Biochemist: How does a binder grip a site that mixes hydrophobic side chains, charged groups and exposed backbone, when every polar group it covers must give up water? Our target is a DUF4907 domain-containing protein from Flavobacterium, and its partner is a 93-residue minibinder.

The target sequence is: MFLFVSCNKAESFKVQSLKTNSGWGYTISKDDKIIIKQTVIPVISDNKSFKTEKEALSVGNLVLQKLKDDLSPTVTKKDLFLLAIKT

The starting binder is: NNNFSEAISENYLQQYESLAKRGEDKAILELASEYVKSPVRDTKVATKLIGSALLGKRIELARELIEIFKIFRGLYLDEFEKELEELIKKRNQ

Structural biologist: Every structure and outcome here is computed, and none is measured in an assay. The binder's first helix lies across the target's strand from Ile35 to Gln38 and reaches the loops around Ser45 and Pro73. Its second helix and two loops add further contacts. Each design is compared with the template, meaning the best design so far, initially the starting binder.

Biochemist: What does Y12E+E34K do?

Structural biologist: Predicted binding is greatly reduced. In the template, binder Tyr12 hydrogen-bonds to the backbone of target Ile35 and Lys37 and rests against Ile36, while Glu34, in the binder's second helix, forms a salt bridge with Lys37. The variant has no reliable placement. Losing the ring and setting lysine against lysine could both contribute.

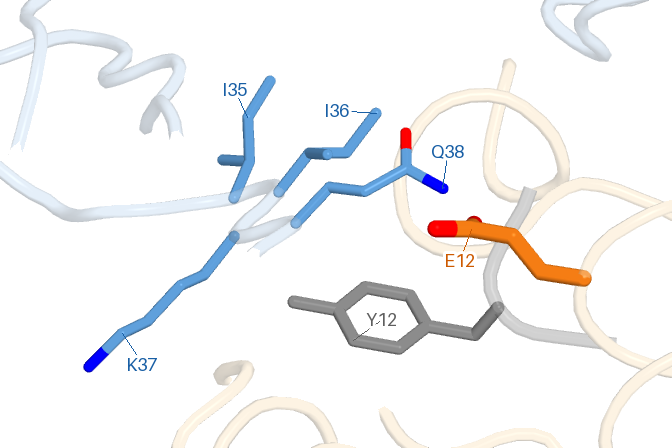
Y12E overlaid on the template's pose, with the old side chain gray, the new one orange, and target Ile35, Ile36, Lys37 and Gln38 blue. Throughout, dashed lines are the polar contacts of just the one model drawn; the text goes by what most predictions agree on, which may be fewer bonds.

Biochemist: And P39I, in a binder loop?

Structural biologist: It is predicted to weaken binding sharply. Binder Pro39 sits against target Ile35, and the new side chain's contacts are uncertain. Isoleucine is also hydrophobic, so proline's compact shape or its restraint of the loop may be what matters.

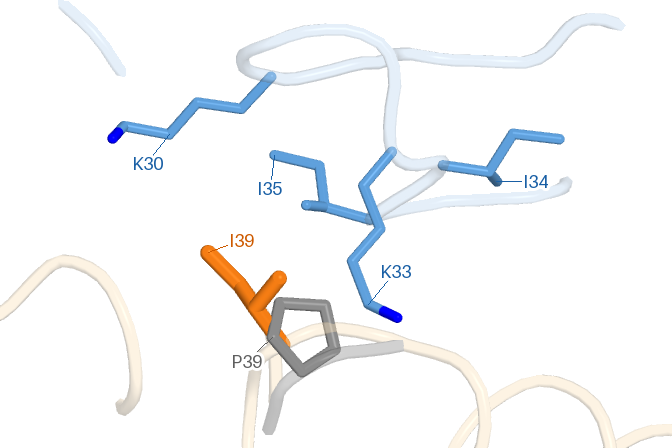
P39I beside target Lys30, Lys33, Ile34 and Ile35.

Biochemist: How does A7G+S18R fare?

Structural biologist: The pair is predicted to be strongly deleterious. In the first helix, binder Ala7 meets target Pro73, while binder Ser18 only grazes Val43 and Ile44. No dependable pose emerges. Glycine removes a methyl group and can loosen a helix, and arginine may crowd the target's loop.

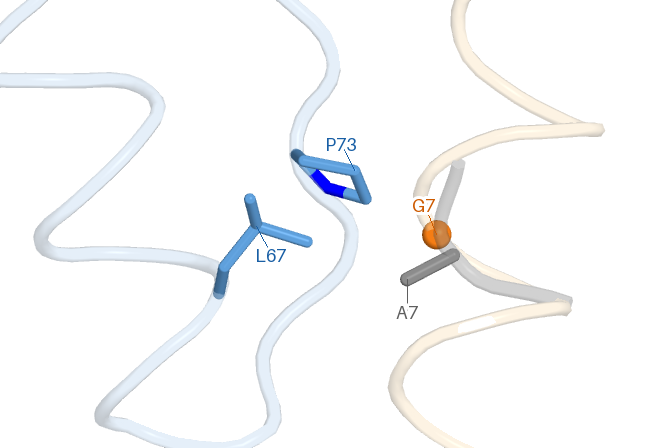
A7G overlaid on the template's pose, near target Leu67 and Pro73.

Biochemist: What about F4Y+E64K+I71P?

Structural biologist: Predicted binding is reduced. Binder Phe4 lies against target Phe13, Lys30 and Leu67, whereas binder Glu64, in the fourth helix, and Ile71, in a loop, make no lasting target contact. The variant's placement is unresolved. Changes outside the interface might disturb the fold, so the tyrosine cannot be singled out.

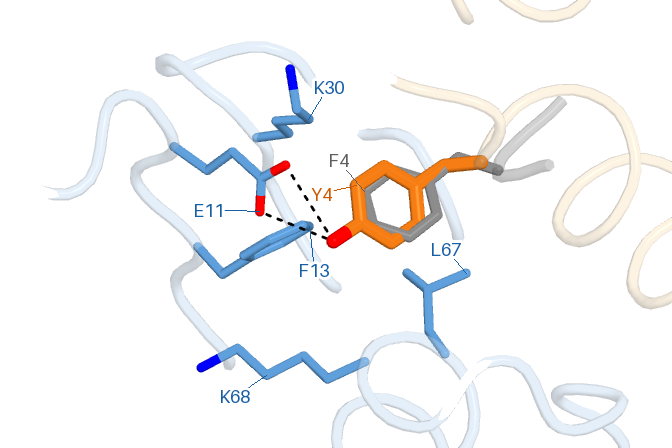
F4Y among target Glu11, Phe13, Lys30 and Leu67.

Biochemist: What happens with Q15E?

Structural biologist: It is predicted to weaken binding greatly. Binder Gln15 hydrogen-bonds to the backbone of target Lys37 and leans on Gln38. The new contacts are uncertain, but glutamate keeps roughly the same shape while gaining a charge and losing the amide's hydrogen-bond donor. Either could be costly beside this strand.

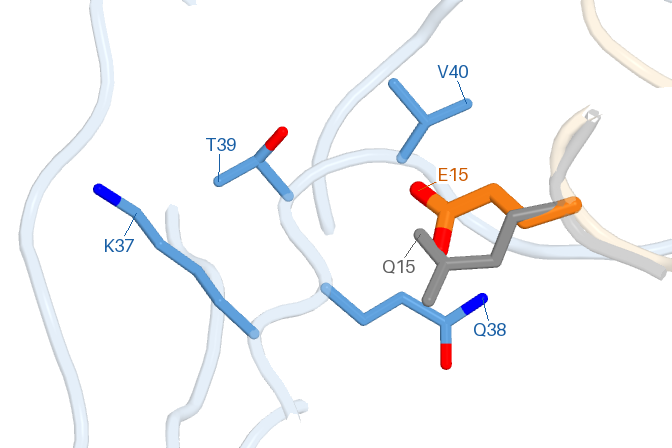
Q15E overlaid on the template's pose, with target Lys37 through Val40.

Biochemist: And N3M+A7Q?

Structural biologist: This design is predicted to be deleterious. Binder Asn3 brushes target Asp70 and binder Ala7 touches Pro73, but neither replacement can be placed with confidence. The contacts do not explain the loss.

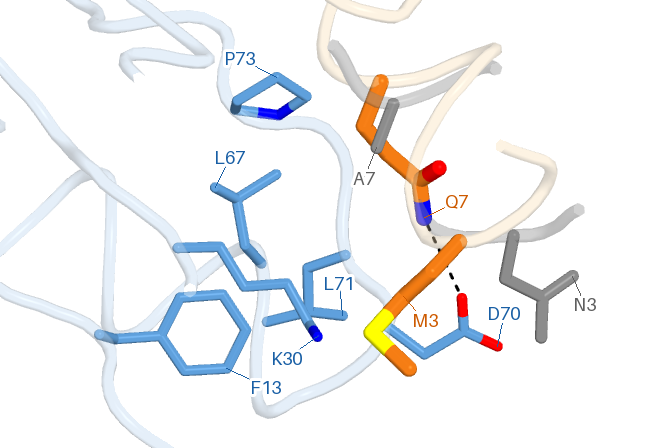
N3M+A7Q near target Leu67, Asp70, Leu71 and Pro73.

Biochemist: What is the result of Q14E?

Structural biologist: Predicted binding is much reduced. Binder Gln14 lies along target Thr74 and hydrogen-bonds to the backbone of Val75; the variant has no trustworthy pose. As at position 15, I infer that a neutral amide suits the target's backbone better than a carboxylate, which is harder to strip of water.

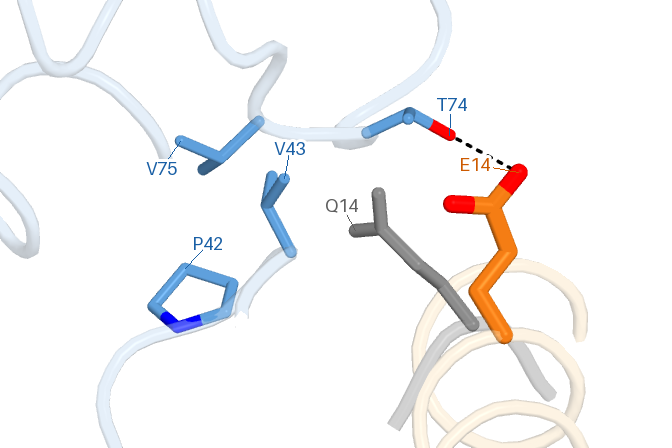
Q14E beside target Pro42, Val43, Thr74 and Val75.

Biochemist: How about N2T+F4Y?

Structural biologist: Predicted binding is improved, and this becomes the template. Binder Tyr4 keeps the phenylalanine's contacts with target Phe13, Lys30 and Leu67. Binder Thr2 just reaches Lys30, where Asn2 had no steady partner. These small differences do not reveal which change helps. Tyrosine is evidently acceptable here, which suggests that E64K or I71P was the burden earlier.

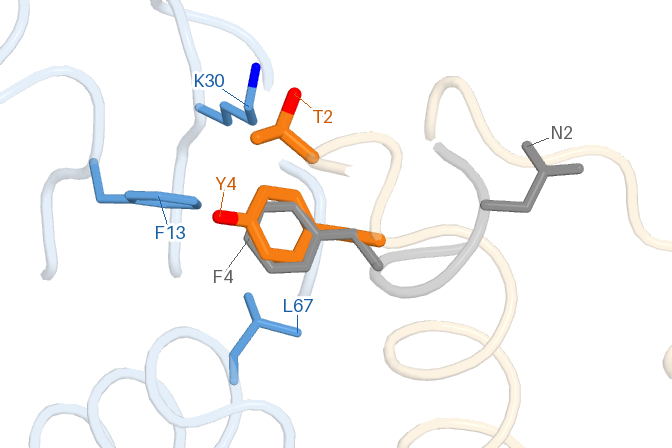
N2T+F4Y with target Phe13, Lys30 and Leu67.

Biochemist: On that template, what does N11S do?

Structural biologist: It is predicted to be highly deleterious. Binder Asn11 spans two parts of the site, touching target Ile36 and hydrogen-bonding to the backbone of Pro73. The new arrangement is unclear, but serine, although polar, is probably too short to do both jobs.

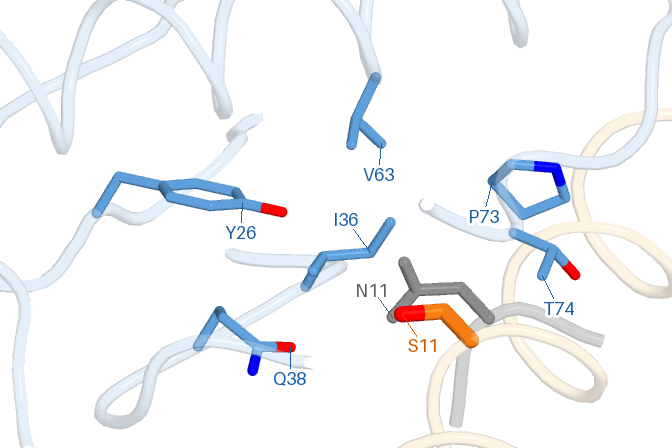
N11S amid target Tyr26, Ile36, Gln38 and Pro73.

Biochemist: And Y4F+Y12I+P39G?

Structural biologist: Together they are predicted to weaken binding severely, leaving no convincing pose. Binder position 4 returns to a ring that made the same contacts, so the other changes are likelier causes. Isoleucine cannot supply binder Tyr12's side-chain hydrogen bonds to the target strand, and glycine removes the proline ring that covered target Ile35.

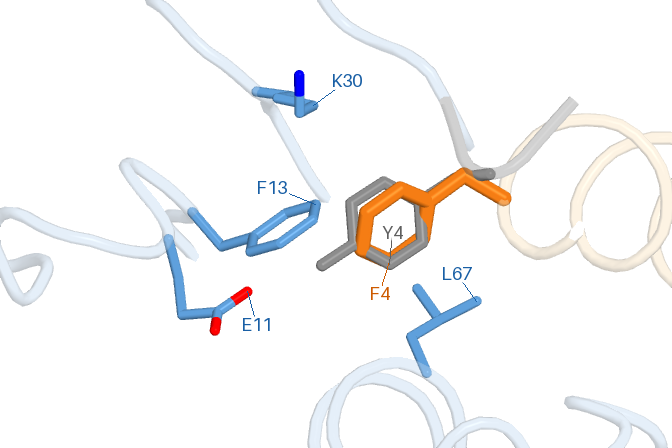
Y4F near target Glu11, Phe13, Lys30 and Leu67.

Biochemist: What comes of N11S+L19H+R22Y?

Structural biologist: Predicted binding is greatly reduced. In the template, binder Leu19 skims target Val40 and Asn47, and binder Arg22 hydrogen-bonds to the backbone of Ile44 while contacting Ser45 and Asp46. The variant cannot be positioned reliably. Since N11S alone gives a large loss, this says little about the other two changes.

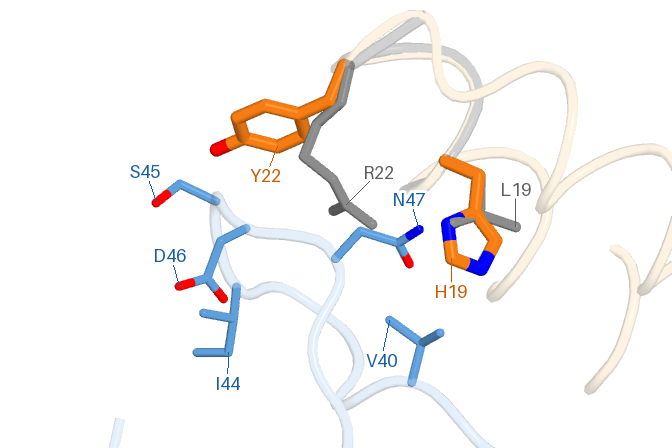
L19H+R22Y overlaid on the template's pose, with target Val40 and Ile44 through Asn47.

Biochemist: What about E34D?

Structural biologist: It is predicted to strengthen binding greatly, and it joins the template. Binder Asp34 keeps the packing and salt bridge with target Lys37, using one less methylene. Elsewhere, binder Tyr4 gains packing and a hydrogen bond with target Glu11, and binder Tyr12 gains contact with Ile35. Binder Arg22 loses its bond to Ile44 and its contact with Asp46. The shorter acid may let the binder settle differently against the strand.

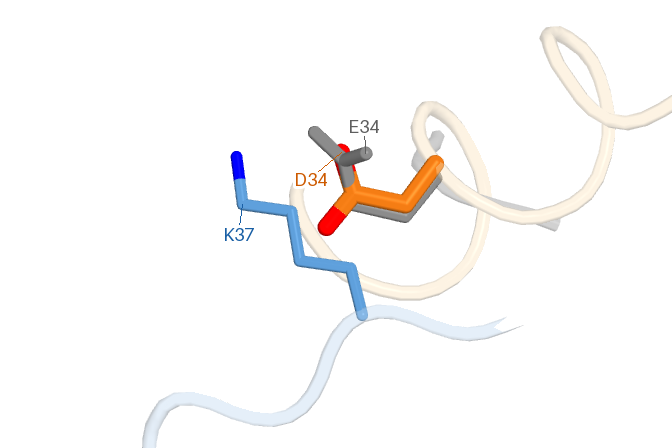
E34D facing target Lys37.

Biochemist: How does A7R+S18N+R22I compare?

Structural biologist: The combination is predicted to be beneficial, so all three changes carry forward. Where alanine met only target Pro73, binder Arg7 also reaches Leu67, Asp70 and Leu71, forming a salt bridge with Asp70 and a hydrogen bond to its backbone. Binder Ile22 trades arginine's hydrogen bond to target Ser45 for packing across Ser45, Asp46 and Asn47. Binder Asn18 stays marginal, and Tyr4 loses its contacts with target Glu11. Arginine's hydrocarbon stem and charged tip seem well matched to their patch, but its contribution is not isolated.

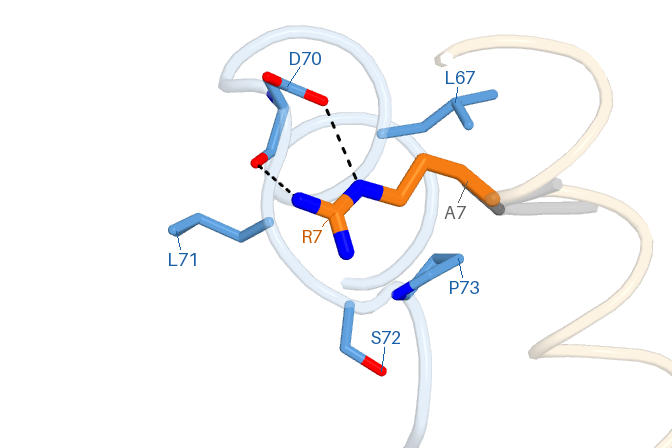
A7R beside target Leu67 and Asp70 through Pro73.

Biochemist: And E24K+D34N?

Structural biologist: Predicted binding is sharply reduced. Glu24, in a binder loop, touches target Asn47, and binder Asp34 pairs with Lys37. The new contacts are unresolved. Asparagine keeps aspartate's size but cannot form the salt bridge, a plausible cause, though the charge reversal at position 24 may also count.

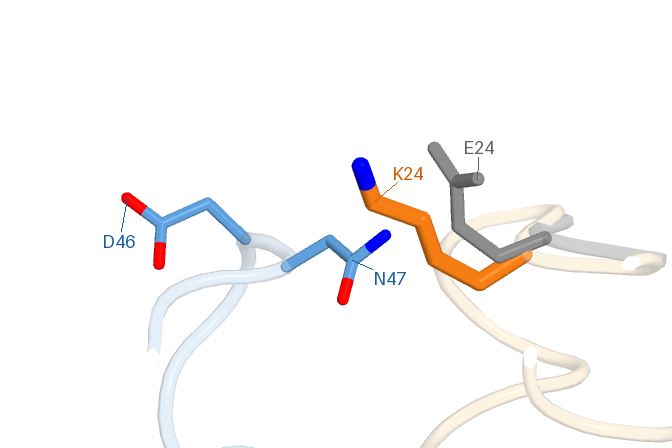
E24K overlaid on the template's pose, near target Asp46 and Asn47.

Biochemist: What does R7F+Q14R give?

Structural biologist: It is predicted to be strongly deleterious, and no clear bound arrangement appears. Phenylalanine could cover hydrophobic surface but cannot reproduce binder Arg7's polar bonds to target Asp70. At binder position 14, arginine may be too long to preserve glutamine's fit against target Thr74 and Val75.

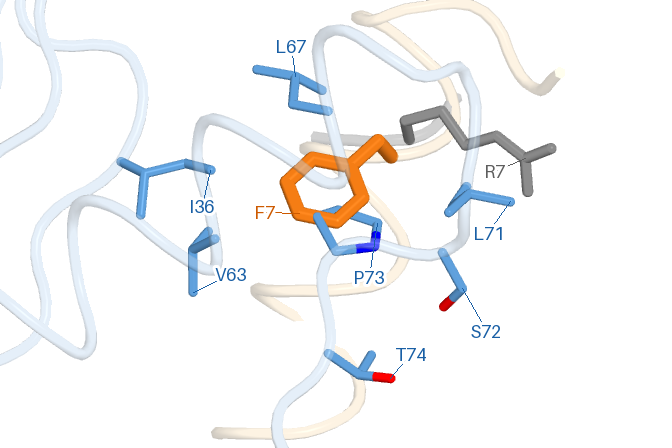
R7F overlaid on the template's pose, with target Leu67, Leu71 and Pro73.

Biochemist: How about R7S+Q15D+E24N?

Structural biologist: These changes are predicted to weaken binding greatly. The pose is uncertain, but serine lacks the reach and charge that engage target Asp70. Aspartate puts an acid beside the backbone of target Lys37, echoing Q15E. Any effect of E24N at target Asn47 cannot be separated from these.

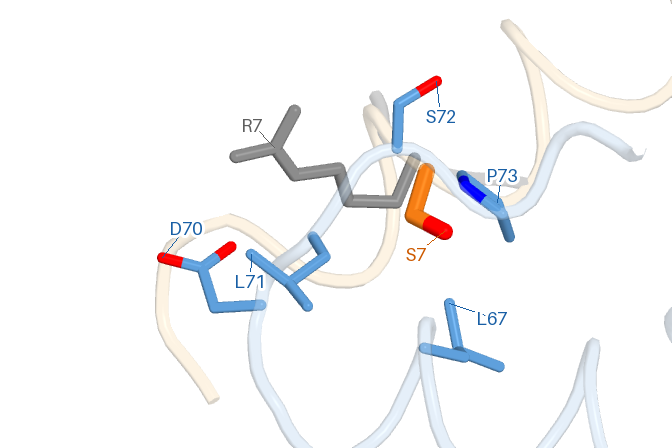
R7S overlaid on the template's pose, near target Leu67 and Asp70 through Pro73.

Biochemist: And I8M?

Structural biologist: Predicted binding is heavily reduced. Binder Ile8 nestles against target Ile35 and Ile36, while methionine yields no dependable placement. Both are hydrophobic, so the branched, less flexible shape of isoleucine probably matters.

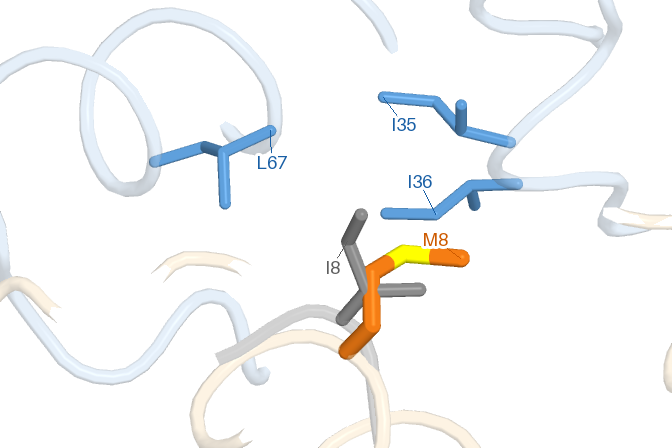
I8M overlaid on the template's pose, with target Ile35, Ile36 and Leu67.

Biochemist: What happens with I22G+E24T?

Structural biologist: The pair is predicted to be highly deleterious. Binder Ile22 covered target Ser45 through Asn47, but glycine scarcely reaches Asn47, and binder Thr24 loses glutamate's contact with that residue. Elsewhere, binder Asn11 loses its hydrogen bond to target Pro73, and binder Leu19 its packing against Val40. Binder Glu10 and Asn11 gain contact with Pro73, and Gln15 a hydrogen bond to target Gln38, apparently without compensating. Releasing this end of the helix may shift the rest.

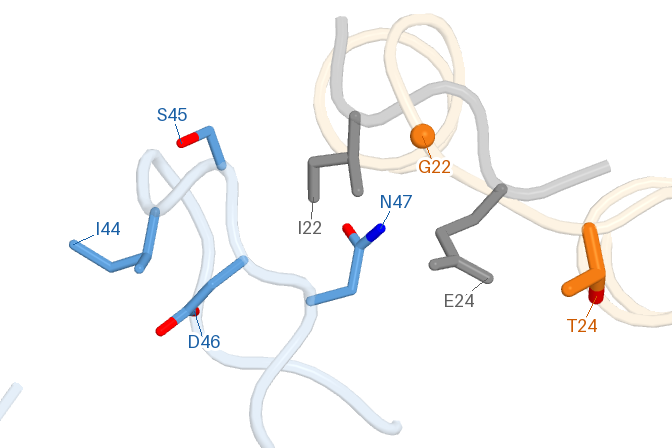
I22G+E24T beside target Ile44 through Asn47.

Biochemist: Which design ranks best overall?

Structural biologist: The one carrying N2T+F4Y+A7R+S18N+R22I+E34D. Its predicted binding is greatly improved over the start, and its interface is modelled with confidence.

Its sequence is: NTNYSERISENYLQQYENLAKIGEDKAILELASDYVKSPVRDTKVATKLIGSALLGKRIELARELIEIFKIFRGLYLDEFEKELEELIKKRNQ

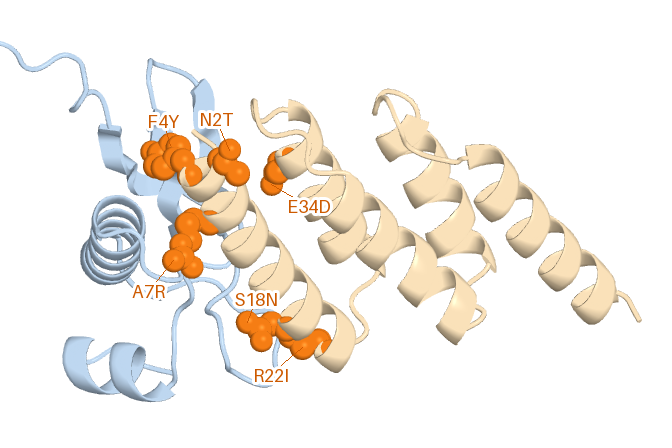
The final complex, with the target pale blue, the binder pale orange and side chains that differ from the start as orange spheres.

Biochemist: So what does this target want from a binder?

Structural biologist: The predictions favor a helix that combines close packing with side-chain hydrogen bonds to the target's backbone. Binder Asn11, Tyr12, Gln14 and Gln15 supply those bonds through neutral polar groups. Branched Ile8 and the ring of Pro39 cover the target's strand isoleucines, and an aromatic ring at binder position 4 meets target Phe13, Lys30 and Leu67.

Around that core, they favor complementary charges: an acid at binder position 34 for target Lys37, with aspartate ahead of glutamate, and arginine at position 7 for target Asp70. Binder Ile22 and Glu24 cover the target loop around Asn47. The aspartate preference rests on a single change, whereas Tyr4, Arg7 and Ile22 are supported only in combinations.

The predictions disfavor acids at binder positions 14 and 15, shortening Asn11 to serine, methionine at 8 and isoleucine at 39. Designs that remove Tyr12, the acid at 34 or the side chain at 22 also fare poorly, though always alongside other changes. At this site, a similar size or hydrophobicity is not enough to preserve predicted binding, because shape, charge and hydrogen-bonding ability also have to fit.